# Mutating a nanobody against ribosomal RNA large subunit methyltransferase E

Target, from *Syntrophobacter fumaroxidans*: MSYTVRDHYFHKAKKEHYLARAVYKLQEIQDRYKILKPGNRVLDLGAAPGSWMQFAREIVGPSGLVVGVDLKGVEHRFPEGVVVLQGDVTDPELARSLSVEHGPFDVVLSDMAPSTSGIRVADSARSALLFESALEMARSALRPGGHFVAKLFQGAEFHVLLQAVKRDFEWVKVTKPDASRKQSKEIYVIGMRLRKS

Starting nanobody: QVQLQESGGGLVQAGGSLRLSCAASGTRVSINPVGWYRQAPGKEREFVAAIYFFDKTEYADSVKGRFTISRDNAKNTVYLQMNSLKPEDTAVYYCAVDHYRPRSGKNELYWGQGTQVTVSS

The starting binder lay across a largely helical face of the target, including Tyr9, Phe10, Glu16, Val23, Tyr24 and Gln54, and engaged it through all three CDRs and part of the framework. Residues are numbered sequentially along each chain, not by an antibody scheme. All structures and binding effects were computed, not measured. Each mutant was compared with the working design, the best up to that point.

## 1. Phe54→Trp

Binder Phe54, in CDR2, packed against target Pro49, Gly50, Ser51, Gln54 and His76. The binder with Phe54→Trp was predicted to underperform the working design. It could not be placed reliably, perhaps because the larger indole did not fit this surface.

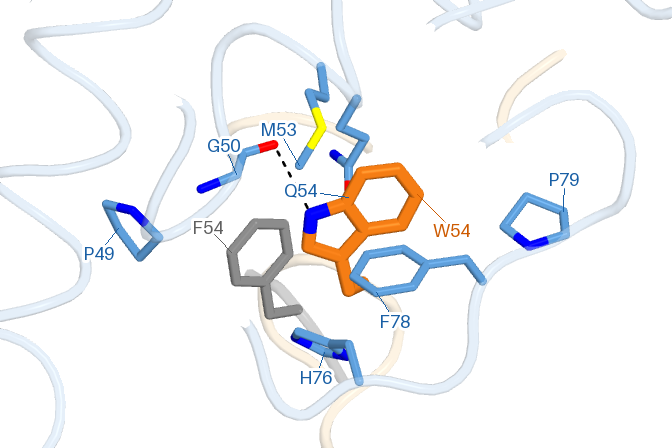
Phe54→Trp near target Pro49, Gly50, Gln54 and His76, with the old side chain gray, the new one orange and target residues blue. Only one of the repeated predictions is pictured each time, with dashes for its possible hydrogen bonds; the text counts only contacts that most of the models share.

## 2. Ile31→Glu

In CDR1, Ile31 rested on target Val23 and Tyr24. The modeled complex suggested that Ile31→Glu greatly loosened binding. No dependable pose emerged; pressing a carboxylate against this nonpolar patch would probably cost hydration with little in return.

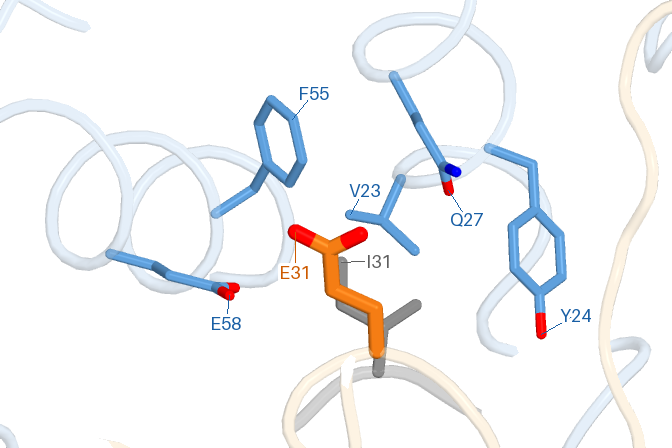
Ile31→Glu, overlaid on the earlier pose, near target Val23 and Tyr24.

## 3. Lys56→Tyr

CDR2 residue Lys56 packed against target Glu16 and formed a salt bridge with it. With Lys56→Tyr, the predicted interaction was undermined. The binding mode was uncertain, but a neutral tyrosine could not have preserved the charge pairing.

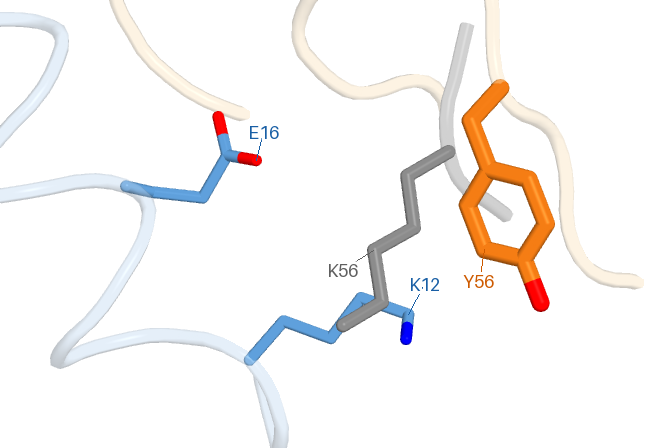
Lys56→Tyr near target Lys12 and Glu16.

## 4. Asn107→Ser

Asn107, in CDR3, only grazed target His17, Arg21 and Tyr24. Asn107→Ser was predicted to benefit binding, and this mutant became the working design.

Ser107 hydrogen-bonded to target His17, and the pose shifted. Binder Ile31 gained contact with target Ala20, Pro33 with Glu16, and Phe47 with His8. Binder Tyr52 left Ala13, Lys56 left Glu16, and Tyr100 lost its hydrogen bond to the Ala179 backbone. The smaller side chain may have let the binder settle differently, so the gain need not have come from the new bond alone.

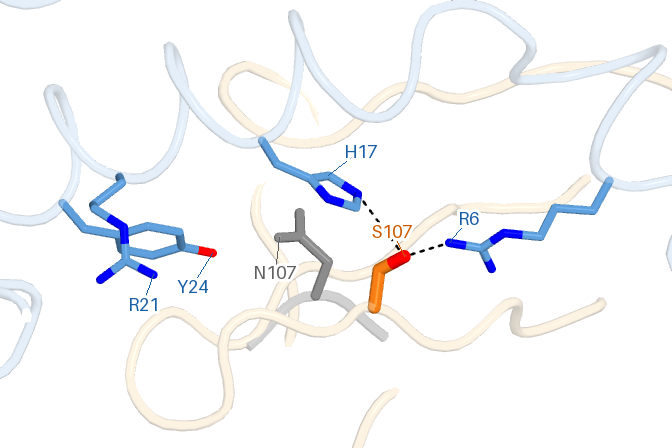
Asn107→Ser near target His17, Arg21 and Tyr24.

## 5. Phe53→Tyr

In the shifted pose, CDR2 residue Phe53 packed among target Glu16, Leu19, Ala20, Val23, Ser51 and Gln54, and its backbone hydrogen-bonded to Glu16. With Phe53→Tyr, the binder likely ranked far below the working design. Its placement was unresolved, and the largely nonpolar pocket may have offered the added hydroxyl neither room nor a partner.

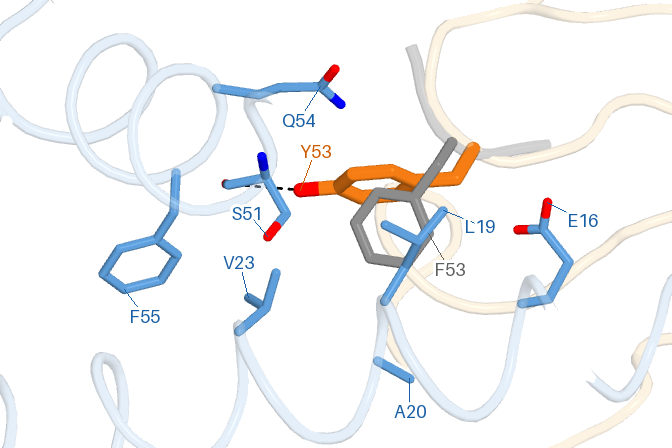
Phe53→Tyr among target Glu16, Leu19, Ala20 and Val23.

## 6. Glu58→Asp and Tyr100→Glu

Binder Glu58, in CDR2, brushed target His8. Tyr100, in CDR3, lay against target His17, Ala20 and Arg21 and hydrogen-bonded to Arg21. The double mutant's affinity was estimated to be much lower than that of the working design. No reliable pose was obtained. Losing the ring was a plausible cause, although this mutant could not separate the two changes.

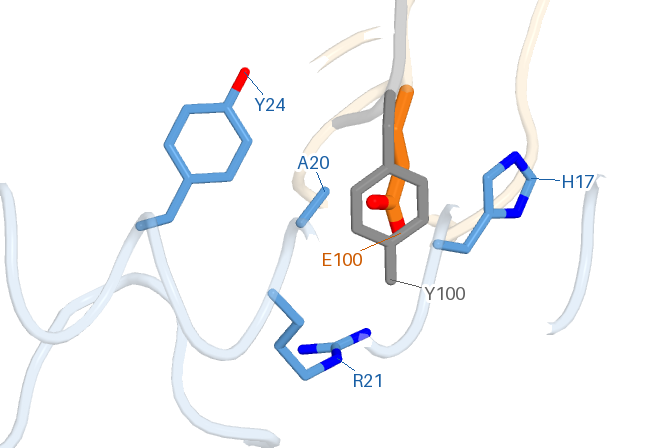
Tyr100→Glu, overlaid on the earlier pose, near target His17, Ala20 and Arg21.

## 7. Tyr100→Asp

The same tyrosine, lying on target His17, Ala20 and Arg21, was next replaced alone. The binder with Tyr100→Asp was predicted to fall far short of the working design, and had no well-defined pose. Although an acid might pair with Arg21, this position apparently depended more on broad ring packing.

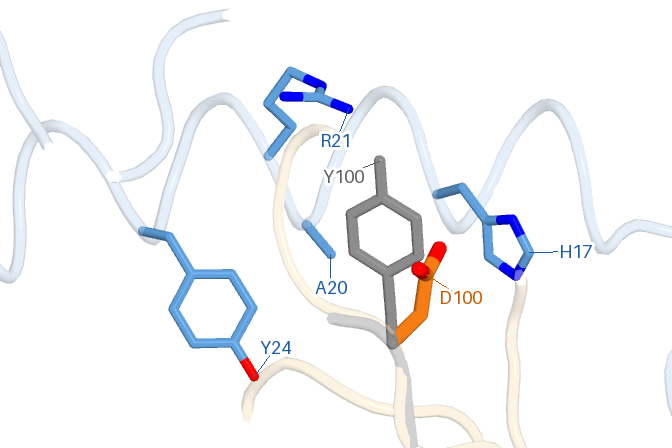
Tyr100→Asp, overlaid on the earlier pose, near target His17, Ala20 and Arg21.

## 8. Phe53→Leu

Binder Phe53 occupied the pocket around target Leu19, Ala20 and Val23. Modeling suggested that Phe53→Leu loosened binding sharply, leaving no credible pose. Nonpolar character alone seemed insufficient, since branched leucine lacks the reach and flat face of a phenyl ring.

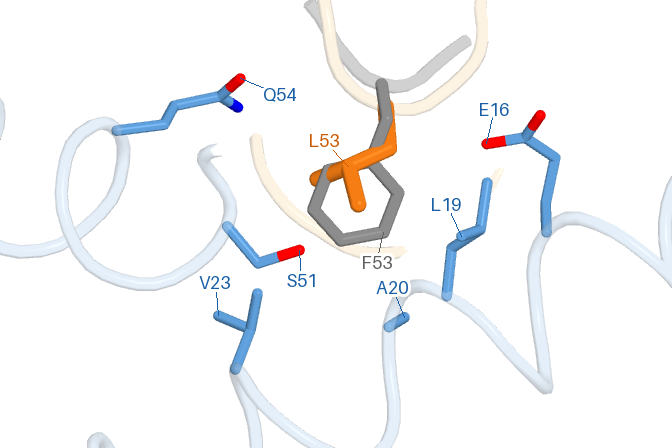
Phe53→Leu among target Glu16, Leu19, Ala20 and Val23.

## 9. Tyr52→Trp and Lys56→Tyr

In CDR2, Tyr52 touched target Glu16, while Lys56 now sat near the like-charged target Lys15. The paired mutations undermined the predicted interaction.

Trp52 contacted target Tyr9, Lys12 and Glu16, Tyr56 made no consistent contact, and binder Pro33 lost its packing on Glu16. Broader contact and removal of a possible repulsion were therefore not enough, and neither mutation could be singled out.

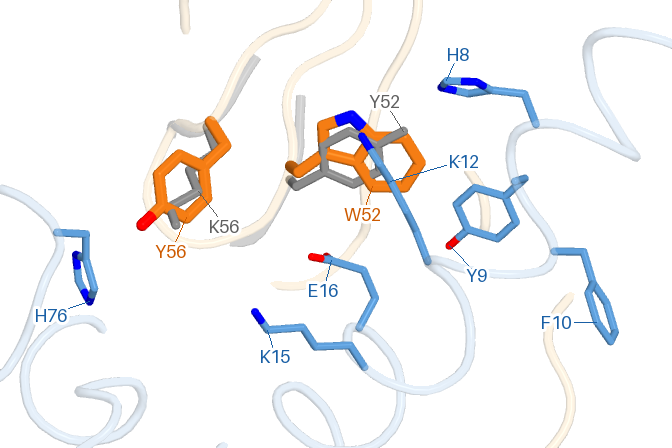
Tyr52→Trp and Lys56→Tyr near target Tyr9, Lys12, Lys15 and Glu16.

## 10. Glu58→Leu

Binder Glu58 made only marginal contact with target His8. Applied to this binder, Glu58→Leu was predicted to be detrimental. Leu58 packed against target Tyr9, but the backbone of binder Phe54 lost a hydrogen bond to target Gln54. The new contact may have come at the cost of displacing CDR2.

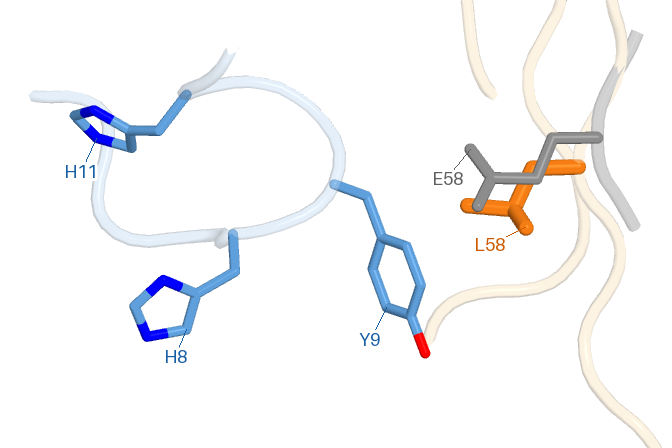
Glu58→Leu near target His8, Tyr9 and His11.

## 11. Tyr100→Phe

Binder Tyr100 packed against target His17, Ala20 and Arg21, with a hydrogen bond to Arg21. With Tyr100→Phe, the binder likely ranked above the working design, and the mutation was carried forward.

Phe100 gave up that bond but kept the packing and extended it to target Tyr24, to which its backbone also hydrogen-bonded. The ring thus appeared to be the useful feature, and it may have seated better without the hydroxyl.

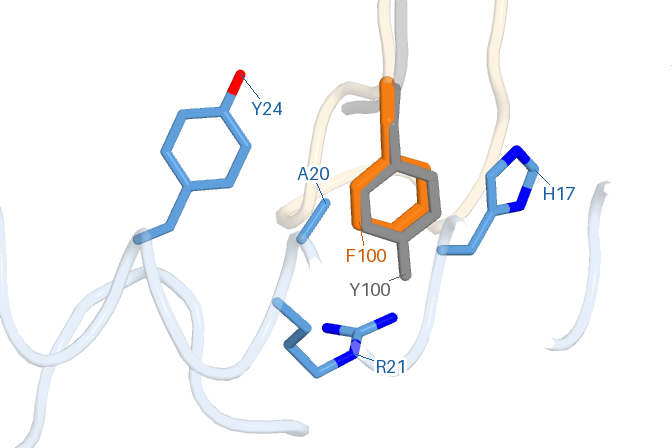
Tyr100→Phe near target His17, Ala20, Arg21 and Tyr24.

## 12. Phe53→Ala

Binder Phe53 now contacted target Glu16, Leu19, Ala20, Val23 and Gln54. The Phe53→Ala mutant's affinity was estimated to be far lower than that of the working design.

Ala53 kept only the backbone hydrogen bond to Glu16. Binder Ser30 and Phe100 also lost hydrogen bonds to target Glu58 and Tyr24, respectively, and Phe54 left target Phe78. Together with the tyrosine and leucine mutants, this suggested a close-fitting anchor that also steadied other contacts.

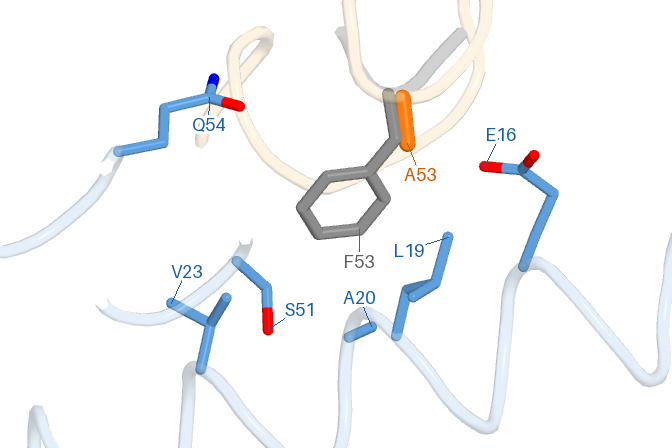
Phe53→Ala among target Glu16, Leu19, Ala20 and Val23.

## 13. Phe100→Gln

Binder Phe100 spanned target His17, Ala20, Arg21 and Tyr24. The binder with Phe100→Gln was predicted to underperform the working design by a wide margin.

Gln100 hydrogen-bonded to the His17 backbone and retained the bond to Tyr24, but packed only on His17. Binder Phe53 gained target Ser51, whereas Arg28 lost its bond to Gln27, Phe47 left His8, and Phe54 left Leu19. Even without a charge, a polar side chain seemed unable to replace the ring.

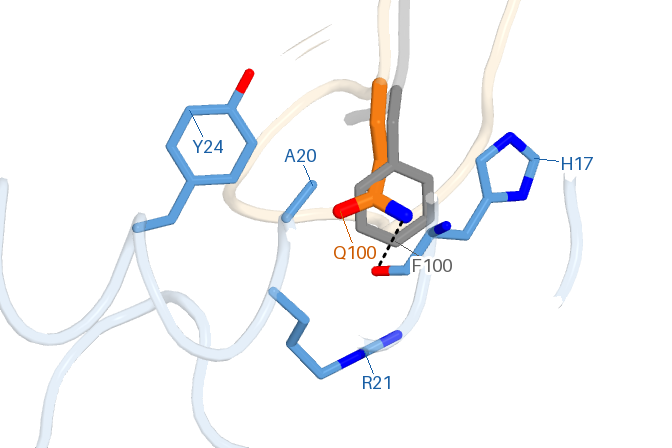
Phe100→Gln near target His17, Ala20, Arg21 and Tyr24.

## 14. Arg28→Pro and Asp98→Leu

Arg28, in CDR1, hydrogen-bonded to target Gln27 and formed a salt bridge with target Glu58. Asp98, in CDR3, lay against target Tyr9. The modeled complex suggested that the pair tightened binding, and this mutant became the working design.

Pro28 packed on target Tyr24. Leu98 packed on Phe10, Ala13 and Lys14, and its backbone hydrogen-bonded to Tyr9. Binder Pro33 gained a backbone bond to Tyr9 and contact with Ala13, and Tyr37 bonded to target Asp7. Binder Ser30 lost its bonds to target Gln54 and Glu58, and Phe53 left Gln54. Closer, more nonpolar packing plausibly outweighed these losses, but neither mutation was tested alone.

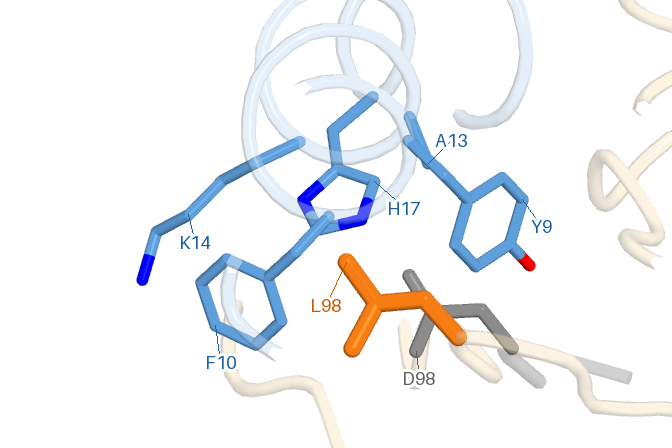
Asp98→Leu near target Tyr9, Phe10, Ala13 and Lys14.

## 15. Ser30→Leu and Tyr52→Trp

Ser30, in CDR1, scarcely reached target Gln54, while Tyr52 now packed on target Tyr9, Lys12 and Glu16. Together, the mutations undermined the predicted interaction.

Leu30 contacted target Gln54, Phe55 and Glu58, Trp52 kept the tyrosine's partners, and Leu98 gained packing on Tyr9. However, binder Pro33 lost its Tyr9 bond and Ala13 contact, and Tyr37 lost its bond to Asp7. Added bulk may have unseated this region. Both mutants containing Trp52 lost Pro33 contacts, although neither isolated its effect.

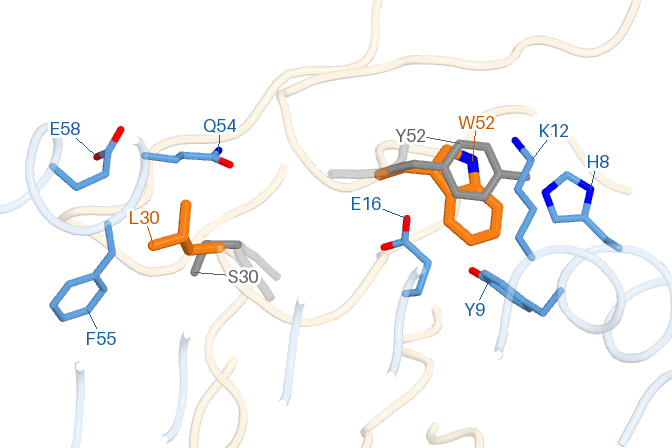
Ser30→Leu and Tyr52→Trp near target Tyr9, Lys12, Glu16, Gln54 and Phe55.

## What the predictions favored

The best design carried Arg28→Pro, Asp98→Leu, Tyr100→Phe and Asn107→Ser. It was predicted to bind far better than the starting nanobody, with moderate confidence in the modeled interface.

Final sequence: QVQLQESGGGLVQAGGSLRLSCAASGTPVSINPVGWYRQAPGKEREFVAAIYFFDKTEYADSVKGRFTISRDNAKNTVYLQMNSLKPEDTAVYYCAVLHFRPRSGKSELYWGQGTQVTVSS

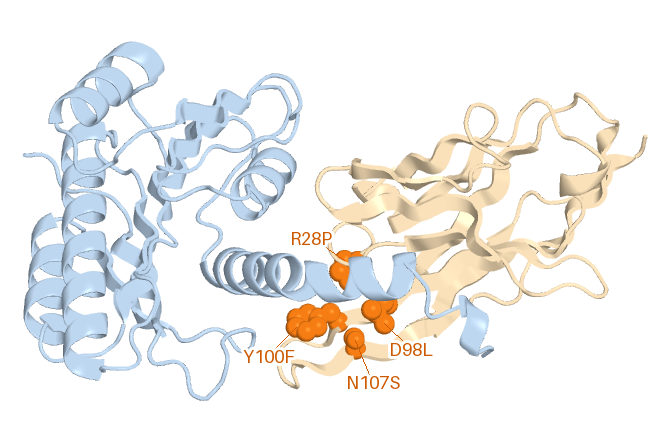
The final complex, with the target pale blue, the binder pale orange and side chains that differ from the start shown as orange spheres.

The predictions favored well-fitted nonpolar side chains along the target's helical face. Phenylalanine was preferred at binder position 53, against target Leu19, Ala20 and Val23; at 54, against Gly50, Gln54, His76 and Phe78; and at 100, against His17 and Arg21. Binder Ile31 covered Ala20, Val23 and Tyr24, while Pro33, Tyr37, Phe47 and Tyr52 gathered around target Tyr9. Pro28 and Leu98 were favored as a pair. A small serine suited position 107, although its His17 bond did not persist in the final model.

The changes to avoid were an acid at 31, acidic or amide side chains at 100, smaller or hydroxylated replacements at 53, tryptophan at 54, tyrosine at 56 and leucine at 58. Tryptophan at 52 remained suspect. Across the series, a new local contact did not improve predicted binding unless the wider interface also fitted well.